# Antibody replacements against a stress-response A/B barrel protein

The target was a bacterial stress-response A/B barrel domain-containing protein. Its binding site combined a helical surface, neighbouring strands and an adjoining loop.

Target sequence: MIRDRHRHHHRRRLHRPVTENNIMIRHIVLFRVIEGTPTERVQEAIDRLEALVDVIPGLHSLKAGIDIGIEGNFNFGLVAELEDRAALEVFSQDPSHMEVAMFILEFRKTTDIAILDLEM

Starting antibody Fv: VH: EVQLVQSGAEVKKPGSSVKVSCKASGGSFSRNPISWVRQAPGQGLEWMGVIRPHRDKTNYAQKFQGRVTITADESTSTAYMELSSLRSEDTAVYYCARAILDWNYMSRILYWGQGTLVTVSS VL: NFMLTQPHSVSESPGKTVTISCTRSSGKIMDEYVQWYQQRPGSAPTTVIYDNNKRFSGVPDRFSGSIDSSSNSASLTISGLKTEDEADYYCQSTDTSPLAFVFGGGTKLTVL

Numbering runs sequentially along each chain. Both the structures and the binding outcomes came from computation, not experiment. Each round modified the incumbent, the best design so far.

## Round 1: heavy-chain R31Q, light-chain Y33R

Heavy-chain Arg31 touched target Gln93 and hydrogen-bonded to its backbone, while light-chain Tyr33 lay against target Thr110 and Thr111. The predicted interaction suffered, and the starting design remained the incumbent. No reliable pose emerged, so neither replacement could be linked to new contacts.

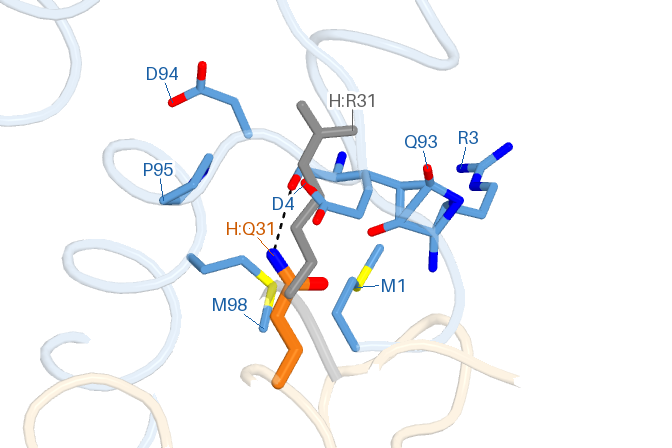
Heavy-chain R31Q near target Gln93 and Pro95, with the old side chain gray, the new one orange and target residues blue. In every panel, a dashed line is a polar contact in that particular model; some don't hold up in repeat predictions, and the text doesn't count them.

## Round 2: heavy-chain M106Y, light-chain D31T

Heavy-chain Met106 grazed target Arg108 and Thr110, and light-chain Asp31 bonded backbone to backbone with target Thr111. The predicted binding outlook was negative, and the pair was dropped. The antibody could not be placed with confidence; tyrosine's bulk or threonine's branching may have disturbed its loops.

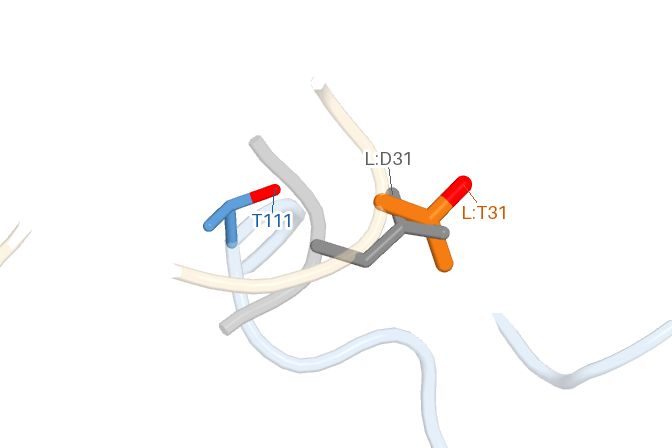
Light-chain D31T beside target Thr111.

## Round 3: heavy-chain R55N, light-chain D31L

Heavy-chain Arg55 formed a salt bridge with target Glu99, while light-chain Asp31 held the backbone of target Thr111. These replacements were expected to weaken binding and were discarded. The modelled arrangement was too uncertain to show why.

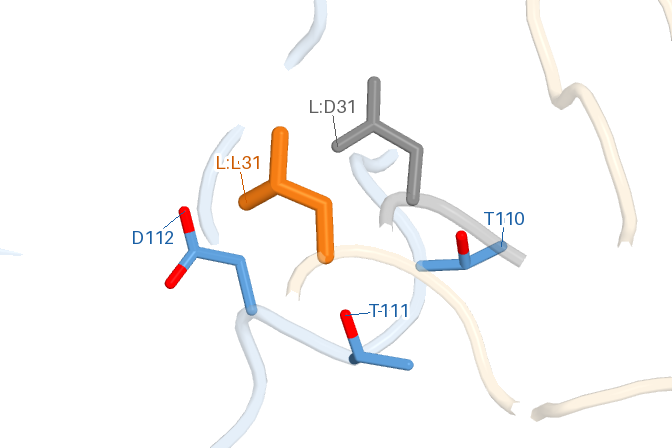
Light-chain D31L near target Thr110, Thr111 and Asp112.

## Round 4: light-chain Y33L and L99Q

Light-chain Tyr33 covered target Thr110 and Thr111, and light-chain Leu99 met target Met102. Carrying both replacements, the binder formed a weaker predicted interaction than the incumbent, which stayed. There was no dependable pose, but losing either a ring or a nonpolar contact could have been costly.

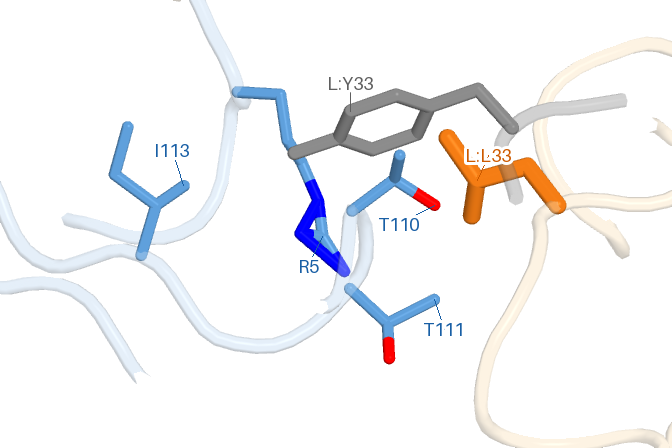
Light-chain Y33L near target Thr110, Thr111 and Ile113.

## Round 5: light-chain Y33A and T96I

Light-chain Tyr33 rested on the same target threonines, and light-chain Thr96 on target Leu105. So edited, the binder was predicted to bind less strongly and was set aside. Its placement was unresolved, although alanine seemed unlikely to cover the surface that tyrosine had.

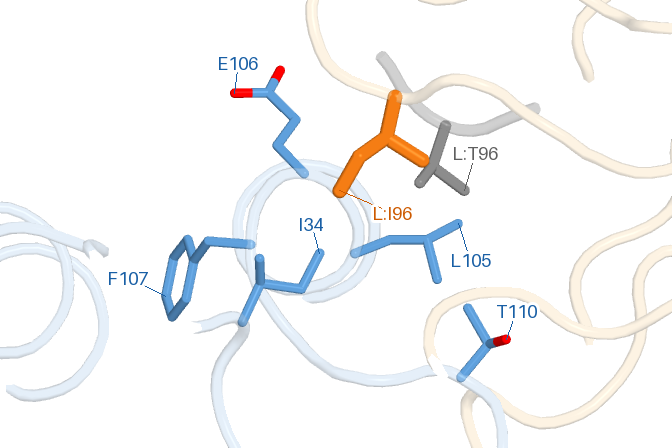
Light-chain T96I near target Leu105 and Glu106.

## Round 6: heavy-chain R52H, light-chain D31N

Heavy-chain Arg52 leaned on target Met102, and light-chain Asp31 bonded to the backbone of target Thr111. The predicted interaction was essentially unaffected, so the incumbent stayed.

In a shifted pose, heavy-chain His52 only brushed target Met102. Light-chain Asn31 touched target Lys109 and paired backbones with target Thr110. Asparagine resembles aspartate in shape, which may have kept backbone bonding possible.

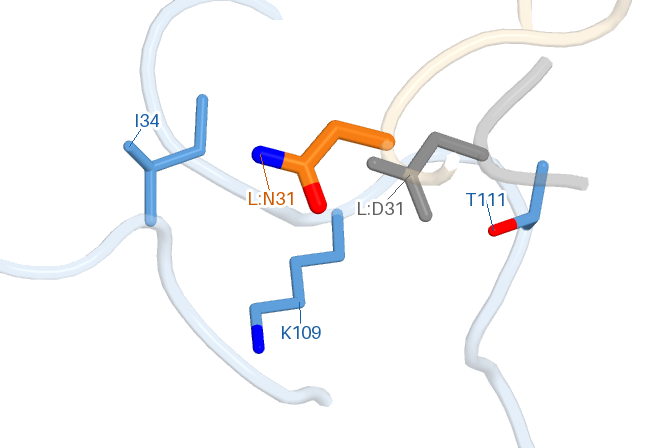
Light-chain D31N near target Lys109 and Thr111.

## Round 7: heavy-chain M106Q, light-chain Y33L

Heavy-chain Met106 skimmed target Arg108 and Thr110, while light-chain Tyr33 covered target Thr110 and Thr111. The computed binding outlook was unfavourable, and neither replacement was kept. No trustworthy pose emerged, but another loss involving the tyrosine suggested that its ring mattered.

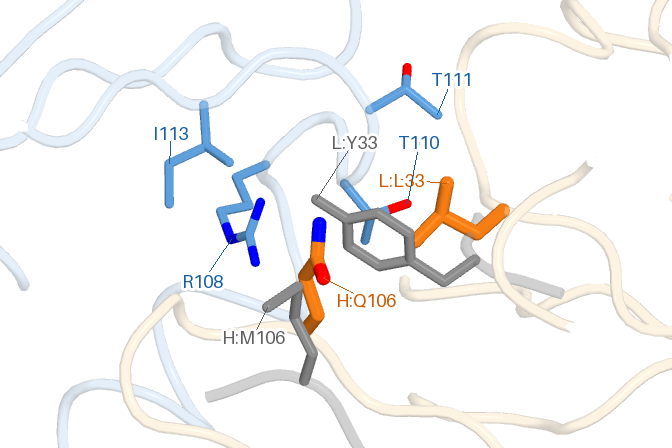
Light-chain Y33L and heavy-chain M106Q near target Arg108, Thr110 and Thr111.

## Round 8: heavy-chain R55Y and Y105F

Heavy-chain Arg55 paired with target Glu99, and heavy-chain Tyr105 contacted target Met98, Ala101 and Leu105. These replacements were expected to tighten binding, and the variant became the incumbent.

Heavy-chain Tyr55 now lay on target Pro95 and Met98, and heavy-chain Phe105 on target His97, Met98 and Ala101. Packing against this largely nonpolar helical face apparently outweighed the lost salt bridge, though the two contributions could not be separated.

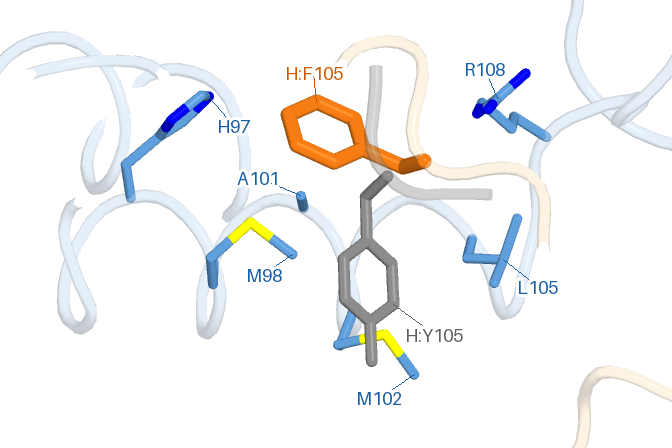
Heavy-chain Y105F near target His97, Met98 and Ala101.

## Round 9: heavy-chain Y55F, light-chain T96H

Heavy-chain Tyr55 touched target Pro95 and Met98; light-chain Thr96 touched target Leu105 and bonded to its backbone. With both replacements, the predicted interaction was far stronger than the incumbent's, and both were carried forward.

Heavy-chain Phe55 additionally reached target Glu99, while light-chain His96 kept the packing without the hydrogen bond. Light-chain Glu32 gained packing against target Thr110, and heavy-chain Arg31 lost its packing against target Gln93. The new rings may have fitted the helix better.

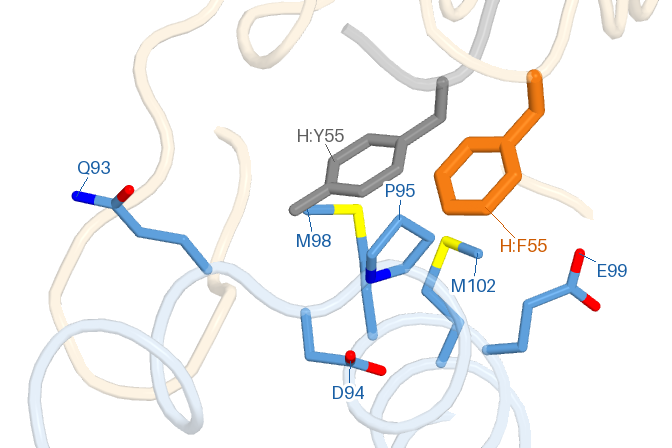
Heavy-chain Y55F near target Pro95, Met98 and Glu99.

## Round 10: heavy-chain F105Q, light-chain D31S

Heavy-chain Phe105 contacted target His97, Met98 and Ala101. Light-chain Asp31 by now touched target Lys109 and paired backbones with target Thr110. The edited binder was predicted to bind much less strongly and was rejected.

Heavy-chain Gln105 and light-chain Ser31 merely grazed the target loop, and heavy-chain Phe55 lost target Met98. Heavy-chain Trp103 gained target Val29, His97 and Ile113, apparently too little to offset the lost helix packing and backbone bond.

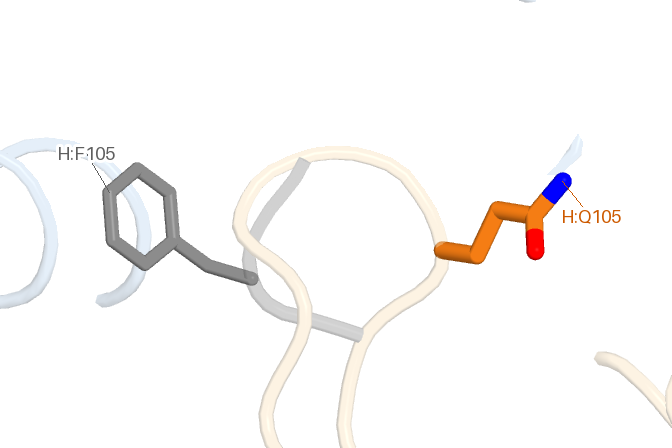
Heavy-chain F105Q, with the old binder laid onto the new pose and no target residue near enough to draw.

## Round 11: heavy-chain M106H, light-chain E32S

Heavy-chain Met106 and light-chain Glu32 both touched target Thr110, the glutamate also hydrogen-bonding to it. The modelled interaction suffered, leaving the incumbent in place.

Heavy-chain His106 retained its contact, but light-chain Ser32 scarcely reached the loop, and light-chain Asp31 lost target Lys109. Serine was probably too short to replace glutamate's bond, and contacts gained elsewhere did not compensate.

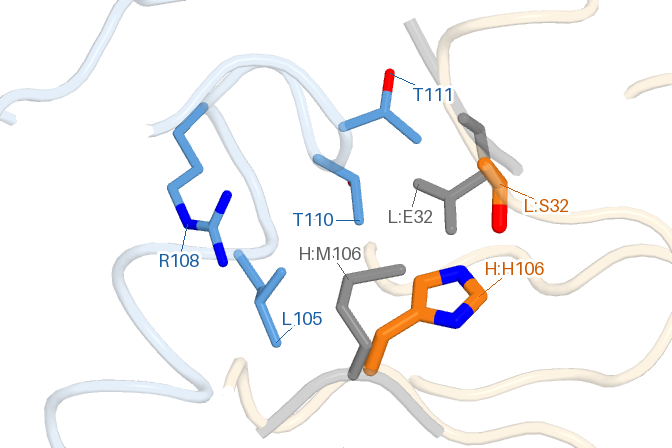
Heavy-chain M106H and light-chain E32S near target Arg108, Thr110 and Thr111.

## Round 12: heavy-chain F105Y, light-chain Y33N

Heavy-chain Phe105 sat against target His97, Met98 and Ala101, and light-chain Tyr33 against target Thr110 and Thr111. The predicted binding outlook was strongly negative, and the pair was dropped.

Heavy-chain Tyr105 hydrogen-bonded to target His97 and exchanged target Met98 for Leu105. Light-chain Asn33 made a backbone hydrogen bond with target Thr110 but packed only against Thr111. New polar bonds seemingly could not replace the earlier ring packing.

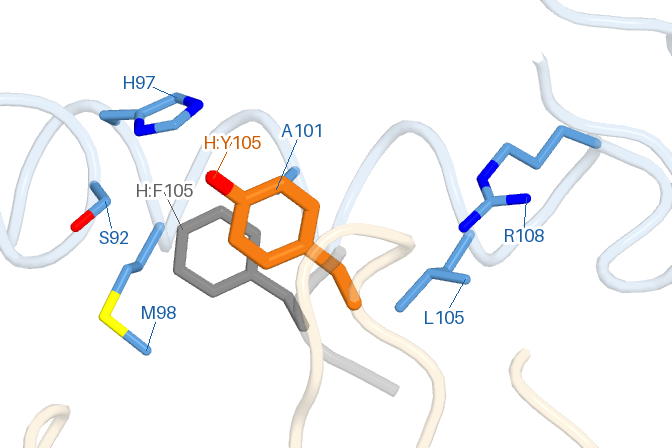
Heavy-chain F105Y near target His97, Met98 and Leu105.

## Round 13: heavy-chain H54L and L101F

Heavy-chain His54 rested on target Pro95, and heavy-chain Leu101 just reached target Met98. These replacements were expected to make binding tighter, and both joined the incumbent.

Heavy-chain Leu54 spanned target Pro95 and Met98, heavy-chain Phe101 settled against that methionine, and heavy-chain Arg31 re-engaged target Gln93. Surrounding the methionine with hydrophobic side chains plausibly explained the gain.

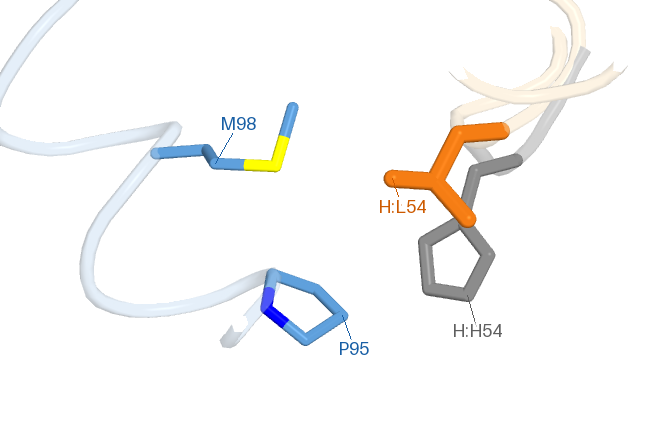
Heavy-chain H54L beside target Pro95 and Met98.

## Round 14: heavy-chain N104F, light-chain K28S

Heavy-chain Asn104 made a backbone hydrogen bond with target Arg108, and light-chain Lys28 a salt bridge with target Glu35. Carrying these replacements, the binder formed a weaker computed interaction than the incumbent, which was retained.

Heavy-chain Phe104 kept the bond and added target Ile113 and Ile115. Light-chain Ser28 had no lasting contact, and light-chain packing against target Lys109 and Thr110 diminished. These losses may have outweighed the gains.

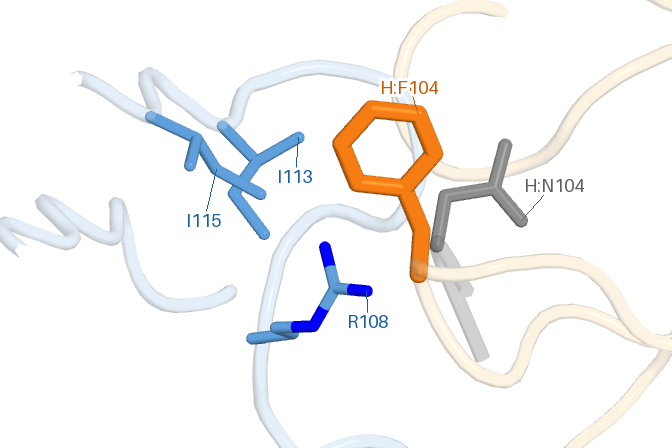
Heavy-chain N104F near target Arg108, Ile113 and Ile115.

## Round 15: light-chain E32L and S97D

Light-chain Glu32 touched and hydrogen-bonded to target Thr110, while light-chain Ser97 brushed target Glu106. The variant was predicted to bind less strongly and was not kept.

Light-chain Leu32 only grazed target Thr111. Light-chain Asp97 formed a salt bridge with target Arg41 but pressed against target Glu106. The missing hydrogen bond, repulsion between the acids, or both probably hurt.

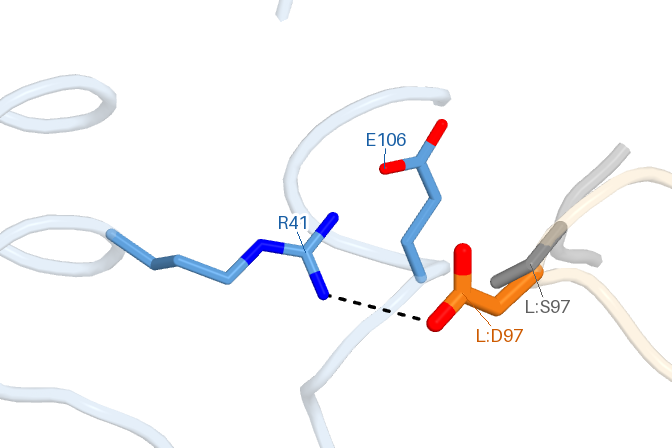
Light-chain S97D near target Arg41 and Glu106.

## Round 16: heavy-chain N104R and M106G

Heavy-chain Asn104 had its backbone bond with target Arg108, and heavy-chain Met106 touched target Thr110. The predicted interaction benefited, and both replacements were kept.

Heavy-chain Arg104 preserved the bond and reached target Ile115, while heavy-chain Gly106 made little contact. In the same loop, Phe101 gained target Leu105 and Trp103 gained target His27 and Val29, although Phe105 lost target His97 and Ala101. Glycine may have freed the loop to settle against the strands.

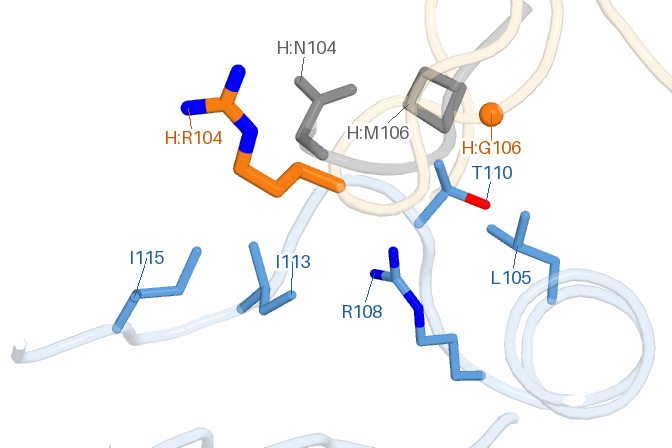
Heavy-chain N104R and M106G near target Arg108, Thr110 and Ile115.

## The resulting design

The round 16 variant was the best overall, with a confidently modelled interface and far better predicted binding than the start. It carried heavy-chain H54L, R55F, L101F, N104R, Y105F and M106G, plus light-chain T96H.

Final sequence: VH: EVQLVQSGAEVKKPGSSVKVSCKASGGSFSRNPISWVRQAPGQGLEWMGVIRPLFDKTNYAQKFQGRVTITADESTSTAYMELSSLRSEDTAVYYCARAIFDWRFGSRILYWGQGTLVTVSS VL: NFMLTQPHSVSESPGKTVTISCTRSSGKIMDEYVQWYQQRPGSAPTTVIYDNNKRFSGVPDRFSGSIDSSSNSASLTISGLKTEDEADYYCQSTDHSPLAFVFGGGTKLTVL

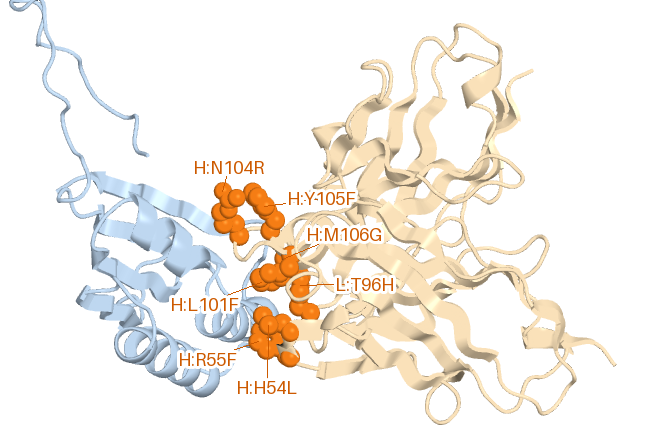
The final complex, with the target pale blue, the binder pale orange and side chains differing from the start as orange spheres.

## What the target wanted

Because replacements came in pairs, preferences at single positions remained inferences. On the helix, the predictions favoured hydrophobic cover for target Pro95, Met98, Met102 and Leu105, supplied by heavy-chain Leu54, Phe55 and Phe101 and flanked by heavy-chain Arg31 and Arg52 and light-chain His96. On the strands, they favoured the large ring of heavy-chain Trp103, with a long arginine at 104 and glycine at 106. Phenylalanine was preferred at heavy-chain 105, although its final contacts did not explain why.

Along target Lys109 to Thr111, the predictions favoured backbone bonding from light-chain Met30 and Asp31 (or asparagine), a hydrogen bond from light-chain Glu32 and aromatic packing from light-chain Tyr33. They also favoured keeping light-chain Lys28 opposite target Glu35.

The predictions argued against removing that tyrosine ring, glutamate bond or lysine charge, putting polar groups at heavy-chain 105, or placing an acid beside target Glu106.